# Designing a minibinder for a Shewanella TusA protein

A phenylalanine sits on a strand near the N-terminus of the target, a TusA family sulfurtransferase from Shewanella. Its ring and a neighbouring helix form a hydrophobic patch, bordered by strand backbone and charged residues. The starting design was an 87-residue minibinder with three helices.

Target sequence: MQIFDLKTTRCPEAMIYVRRALSSAISDNFKGDLQLRTIEQSMKRDLPYYLAQLEHSDVKLISAITSPLEESVKERWLEDAEAIEDDLLNIDEQIIFNIKFS

Starting binder: NLSVEENLRLLQRGGRRARRERGLPPADISEFELRFLVSAVREYIEQKRRGEATEASLMSAIAIVSVFGGVTESEAREVVEELVRAN

Predicted complex (target, then binder):
């Protein structure tokens, strides 16, 4: 299983990175499971819509699960300078998408 | 001269070592994330070689290195600029 963690990235960049990464994976004939993580709530609609529009039988959305965003993860992002405190204000959840490439 | 991929793997390893020395959990990056990062930096380098690079394309590469490399934007800029000079 592979991981693609957008961390605090917001749209439009978040979906730009996702479309780019998924297109590359398809082009490279990647097989297996991909776990995509985001705090961007609009992706609950946008990612499933994008995958449906692809009409690619070998790429399927398996699940979209809202999960608590652990404080230790937030602390790591701040220490790594991937986020500032304002990016995480009132952010307590992330969405985990599981995508299968067959 | 190290390739783009080799330099970005070294960046990741350096971050893990520094975190271990401070008693912090390791920062994990998947091979999928590394390939995305390498792809983004290679694309910028090619744009630069073709005379097609813009401020926006530079800032995009910097943001991707920052997010997926686990470094500040200032550090990411230094990495991108060094890789451009080396390639």
């Amino acid at each position: 299983m592979q991981i693609f963690d957008l961390k605090t990235t917001r749209c439009p960049e978040a979906m730009i990175y996702v479309r780019r990464a998924l297109s590359s994976a398809i082009s490279d004939n990647f097989k297996g499971d991909l776990q995509l993580r985001t705090i961007e709530q609009s992706m609950k609609r946008d990612l499933p819509y994008y995958l449906a529009q692809l009409e690619h039988s070998d790429v399927k959305l398996i699940s979209a699960i809202t999960s608590p965003l652990e404080e230790s993860v937030k602390e790591r992002w701040l220490e790594d300078a991937e986020a500032i405190e304002d990016d995480l204000l009132n952010i307590d959840e992330q969405i985990i998408f599981n995508i299968k490439f067959s | 001269n190290l390739s783009v991929e080799e330099n970005l793997r070294l960046l990741q390893r350096g971050g893990r070592r520094a975190r271990r020395e401070r008693g912090l959990p390791p920062a994990d990056i998947s091979e999928f994330e590394l390939r995305f990062l390498v792809s983004a930096v290679r694309e910028y380098i090619e744009q630069k070689r073709r005379g097609e690079a813009t401020e926006a394309s530079l800032m995009s590469a910097i943001a991707i290195v920052s997010v997926f490399g686990g470094v500040t934007e200032s550090e990411a800029r230094e990495v991108v600029e060094e890789l451009v000079r080396a390639n």

At the start, binder F32, E33, F36 and F68 gathered around that phenylalanine, target F4. Binder I64 lay against target Y17, and binder R19 paired with target D80.

Every structure and outcome here was computed, and no affinity was measured. Each design was made from the best one so far, called the parent, and compared with it. Edits always refer to the binder.

## The patch around target F4 and Y17

The F36P variant was predicted to bind the target far worse than the parent. On the binder's second helix, F36 had bridged target F4 and the helical residues Y17, R20 and A21. With proline, no reliable complex emerged. Proline lacks both the broad ring and the backbone NH that a helix needs, so the edit may have harmed fold and interface together. The starting design remained the parent.

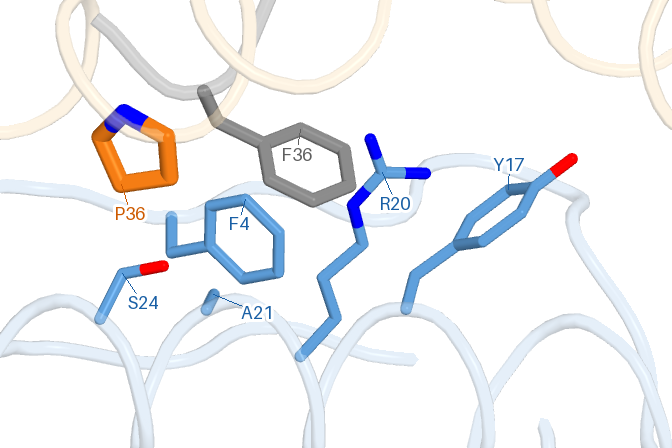
F36P laid onto the parent's pose near target F4, Y17, R20 and A21, with the old side chain gray, the new one orange and target residues blue. These views use one predicted model apiece and draw its polar contacts as dashes; the text goes by what most predictions agree on, which may be fewer bonds.

The modelled affinity of R22D/I64F came out far behind the parent's. R22, on the first helix, had only grazed target E79, while I64, on the third, had rested against target Y17. The variant could not be placed with confidence. Aspartate might have been repelled by E79, or phenylalanine might have crowded Y17, but the pair left those possibilities unresolved.

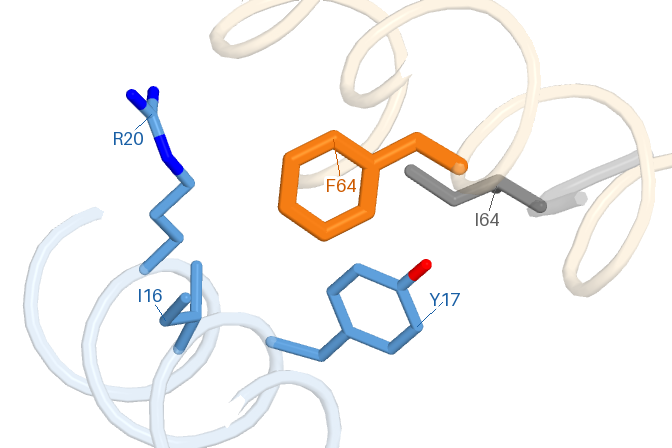
I64F beside target I16, Y17 and R20.

Under F32Y/S39G, predicted affinity fell steeply. F32, on the second helix, had nestled among target Q2, F4, A21, A25, F30 and L34, with its backbone hydrogen bonded to Q2. S39, further along, had just brushed target R20. No dependable binding position remained. A tyrosine hydroxyl is costly to bury in a greasy pocket and glycine tends to loosen helices, so either edit could have been responsible.

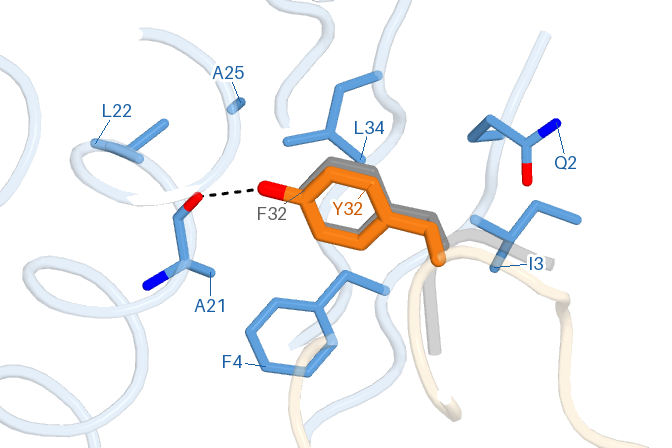
F32Y among target Q2, F4, A21, A25 and L34.

## The target's K7 loop and acidic edge

V67L was expected to strengthen binding, and it became the new parent. On the third helix, V67 had met target K7 through a backbone hydrogen bond. L67 lost that bond in the model but lay against the lysine instead. Lysine has a long hydrocarbon stem beneath its charge, and leucine's extra reach probably let it use that surface. Leucine also suits a helix better than valine does.

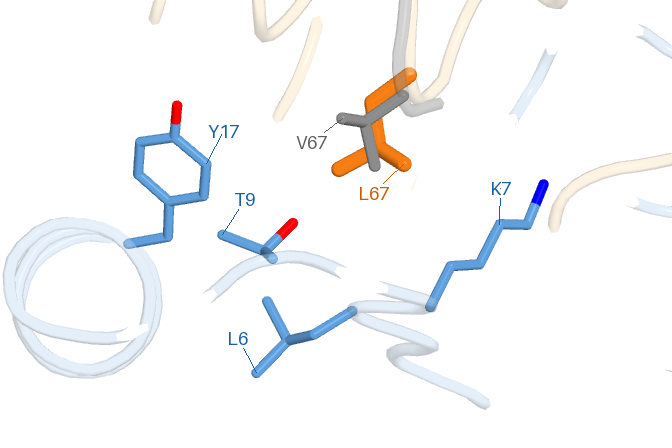
V67L near target L6, K7, T9 and Y17.

The G70A variant was predicted to bind about as well as the parent. G70, in a loop after the third helix, had skimmed target E82. Alanine came within reach of both D80 and E82, but only faintly. The added methyl group seemed to fit without contributing much, and the parent kept its glycine.

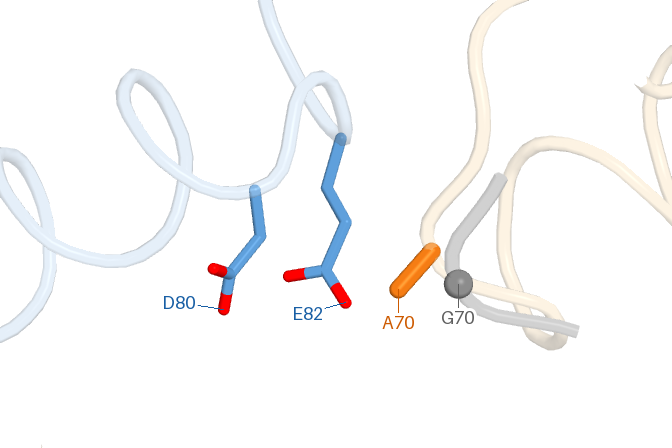
G70A beside target D80 and E82.

## The pocket at target F30 and its rim

The computed affinity of F32I/A63I trailed the parent's by a wide margin. F32 had filled the pocket running from target F4 to F30, and A63, on the third helix, had made glancing contact with target Y17. The variant had no trustworthy docked structure. Isoleucine is shorter than phenylalanine and bulkier than alanine, so it could have underfilled one site, overfilled the other, or both.

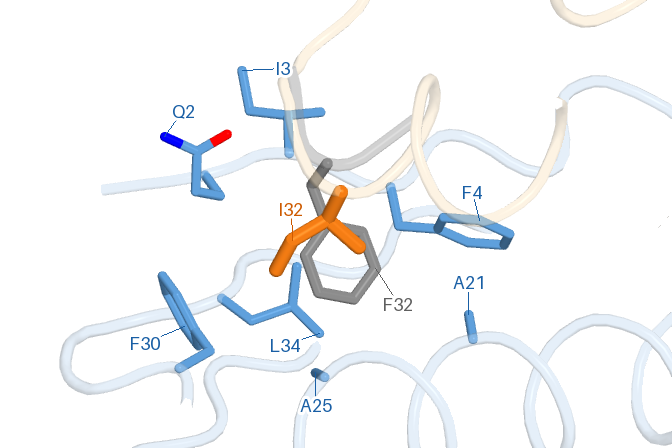
F32I among target F4, A21, A25, F30 and L34.

Under R35K, predicted affinity held steady. R35, on the second helix, had made no lasting contact with the target, whereas lysine formed a salt bridge with target D28. Charge pairs at the rim of an interface compete with water and often gain little, which may explain why this one went unrewarded. The edit was not kept.

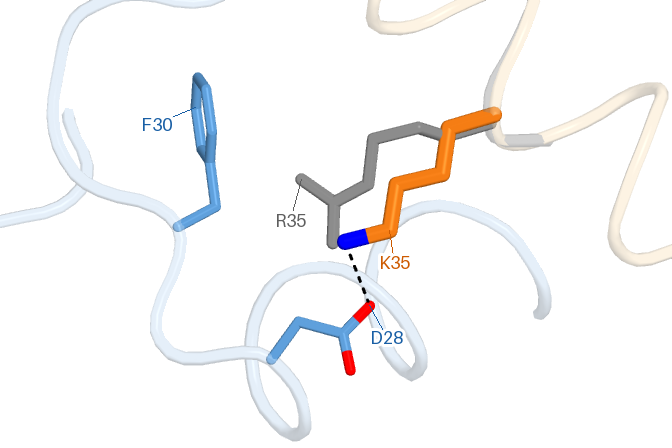
R35K near target D28 and F30.

F32M was expected to weaken binding. Methionine preserved the backbone hydrogen bond to target Q2 and still touched Q2, F30 and L34, but it lost phenylalanine's contacts with F4, A21 and A25. Because this edit came alone, it was the clearest test of the pocket. Hydrophobicity apparently was not enough, as the slender chain could not meet all the walls that the flat ring had. F32 stayed.

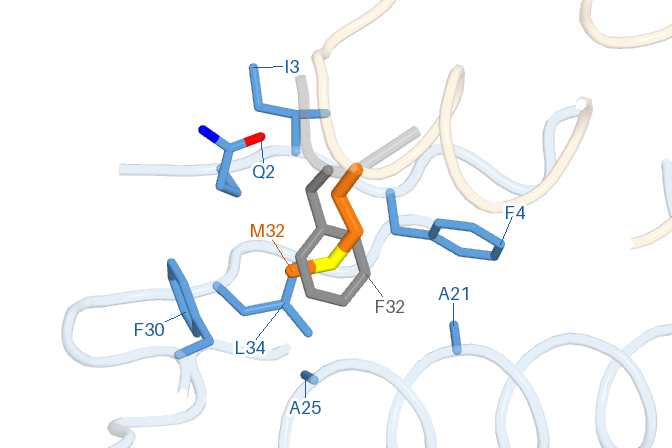
F32M among target F4, A21, A25, F30 and L34.

## Target D80 and the N-terminal strand

The R19H/F36I variant was predicted to bind much less well than the parent. R19, on the first helix, had formed a salt bridge with target D80, and F36 had covered target F4, Y17 and A21. The modelling found no convincing complex for the variant. Histidine is shorter than arginine and mostly uncharged, while isoleucine offers less surface than an aromatic ring, so the loss could not be assigned to either edit alone.

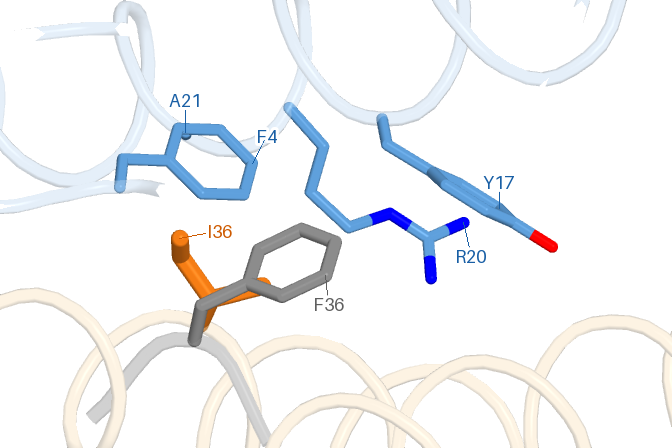
F36I near target F4, Y17, R20 and A21.

The modelled affinity of R19K came out even with the parent's. Lysine retained the salt bridge to target D80 and also rested against that residue. This suggested that either long, positively charged side chain could serve here. With nothing gained, the parent kept arginine.

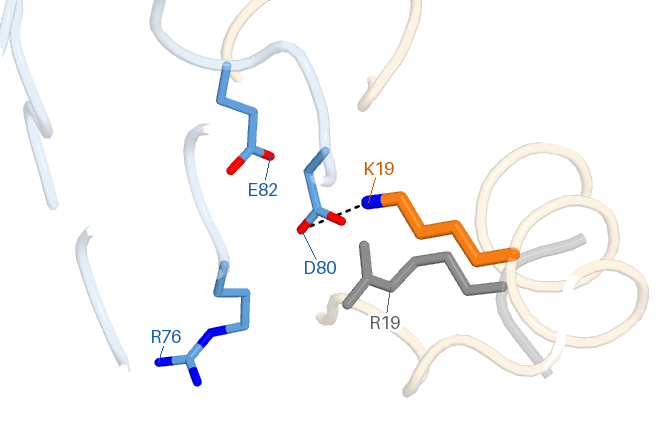
R19K near target R76, D80 and E82.

Under E33D, predicted affinity dropped sharply. From the second helix, E33 had stretched along target I3 and F4 and hydrogen bonded to the backbone of D5. The aspartate variant had no credible bound arrangement. It carried the same charge on a chain one methylene shorter, so reach was the likely problem, perhaps compounded by aspartate's poorer fit in helices. The edit was discarded.

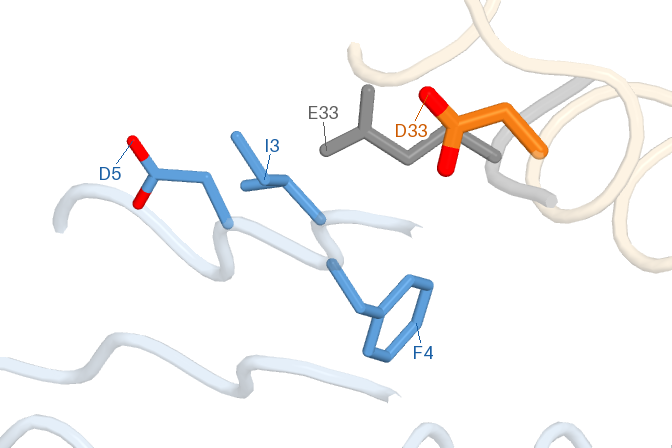
E33D beside target I3, F4 and D5.

## Behind the interface and beside target E82

L8V was expected to improve binding, and it joined V67L in the parent. Neither leucine nor valine at this first-helix position touched the target consistently. Elsewhere, binder L67 recovered the backbone hydrogen bond to target K7. A small shift in how the helices settled might have linked the two, but local contacts did not explain the gain.

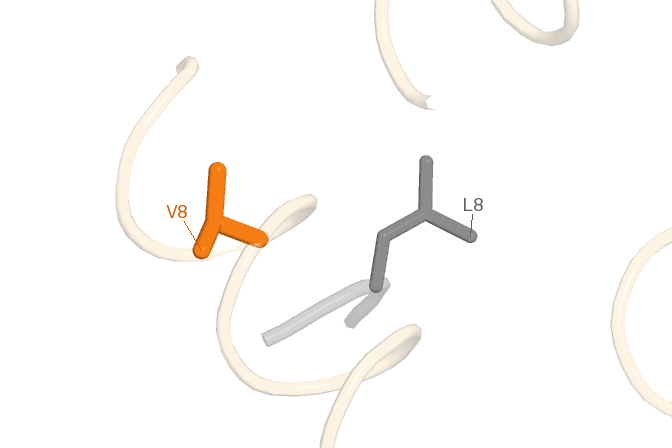
L8V with the old binder laid onto the new pose, and no target residue close enough to draw.

The L37I/G70A variant was predicted to bind better, and both edits were carried forward. Position 37, on the second helix, had no persistent target contact before or after. At position 70, glycine's faint brush with target D80 and E82 became firm contact from alanine. G70A alone had made no difference in an earlier parent, so the gain could have come from L37I, from the pair, or from alanine fitting better once L8V was present.

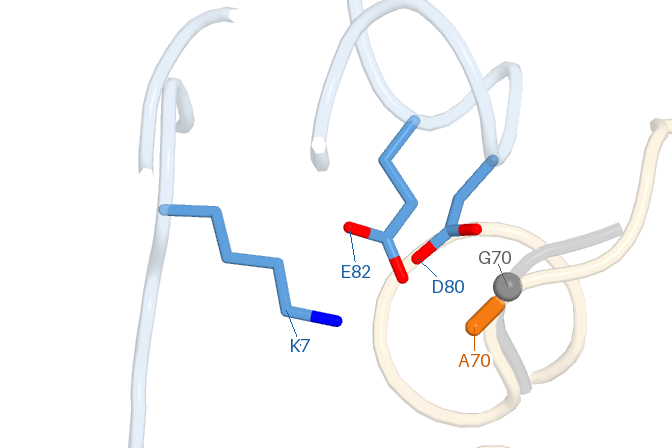
G70A near target K7, D80 and E82.

## The face from target L6 to Y17

The computed affinity of F36M fell far short of the parent's. F36 had spanned target F4, Y17, R20 and A21, and with methionine the complex could no longer be modelled reliably. Methionine is hydrophobic and comfortable in helices, which pointed to the missing ring as the cause. That reading also fitted the earlier proline and isoleucine designs. F36 was retained.

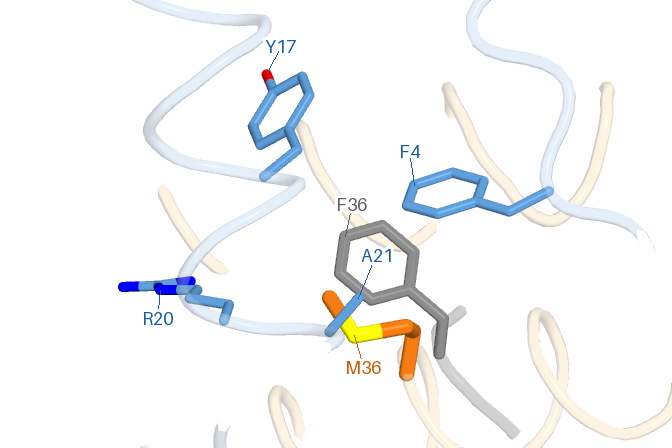
F36M near target F4, Y17, R20 and A21.

Under F68Y, predicted affinity was about unchanged. F68, on the third helix, had touched target F4, L6 and Y17. Tyrosine kept L6 and Y17, gave up F4, and added hydrogen bonds to target T9 and the L6 backbone. Binder R22 also gained a hydrogen bond to the backbone of target D80, but binder F32 lost target F30 and binder F36 lost target R20. The polar gains seemed to offset the lost packing, and the parent stayed as it was.

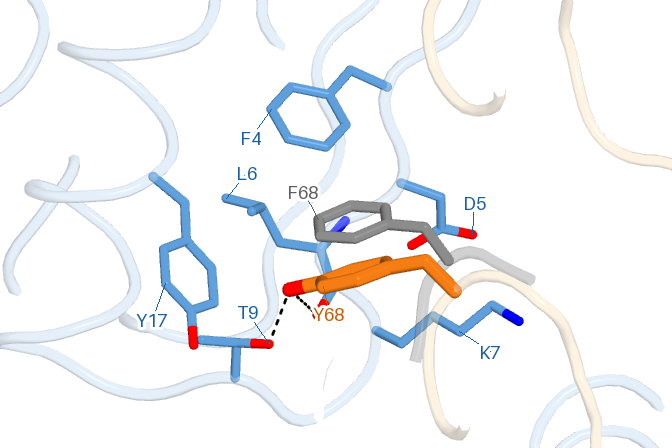
F68Y among target F4, L6, T9 and Y17.

## From target E79 back to the strand

L24F was expected to weaken binding greatly, and it was not kept. In the loop after the first helix, leucine had leaned against target E79, and phenylalanine did the same. Farther away, binder F68 lost contact with target L6. The larger ring may have nudged the binder out of position, though so small a contact change hardly accounted for so large a drop.

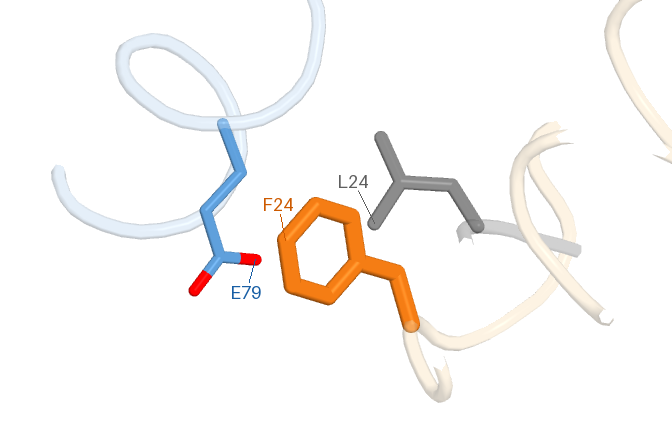
L24F beside target E79, with the old binder laid onto the new pose.

The E31K variant was predicted to bind worse than the parent. Both residues hydrogen bonded to target Q2 through the backbone, and binder R35 even gained a salt bridge with target D28, so the contacts offered no explanation. Position 31 lies at the start of the second helix, where a negative charge is generally stabilizing, and reversing it may have cost some stability. E31 stayed.

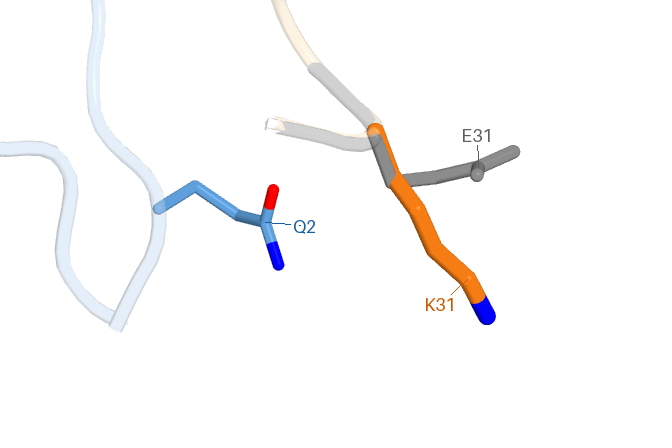
E31K beside target Q2.

The modelled affinity of F68D came out far below the parent's. The ring had nested against target F4, L6 and Y17, and the aspartate variant yielded no believable complex. A short, charged side chain would leave that hydrophobic surface uncovered and be costly to shield from water. Since tyrosine had been tolerated, the ring probably mattered more than strict nonpolarity. This edit was also dropped.

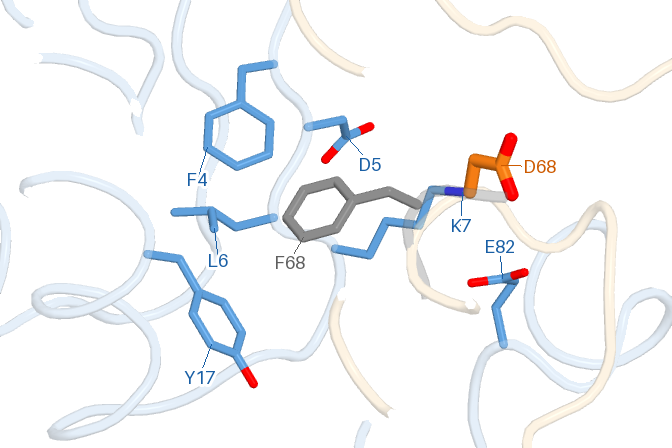
F68D among target F4, L6, K7 and Y17.

## What the target wants from a binder

The best design overall was L8V/L37I/V67L/G70A. It had a confidently modelled interface and was predicted to bind far better than the starting design.

Final binder: NLSVEENVRLLQRGGRRARRERGLPPADISEFELRFIVSAVREYIEQKRRGEATEASLMSAIAIVSLFGAVTESEAREVVEELVRAN

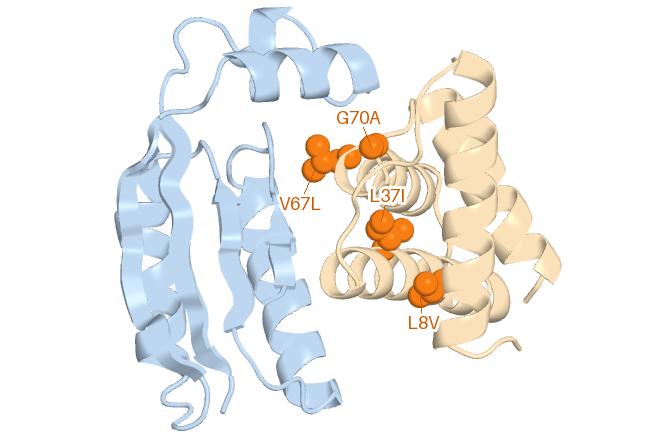
The final complex, with the target pale blue, the binder pale orange and side chains that differ from the start shown as orange spheres.

The predictions favored aromatic rings around target F4: phenylalanine at binder position 32 for the pocket reaching F30 and L34, phenylalanine at 36 against Y17 and A21, and phenylalanine or tyrosine at 68 beside L6. They also favored the full length of glutamate at 33, which reached the backbone of target D5.

Around that core, the models preferred leucine at binder position 67 against target K7 and accepted arginine or lysine at 19 opposite target D80. Binder I64 on target Y17, A70 beside target D80 and E82, and an E43 salt bridge to target R20 were also part of the final interface, though none was shown to help on its own. Valine at 8 suggested that positions away from the target are worth exploring too.

The predictions argued against removing the central rings, shortening E33, reversing the charge of E31 or swapping L24 for phenylalanine. They gave little reason to chase extra salt bridges or hydrogen bonds at the rim, and favored keeping the close fit around target F4 intact.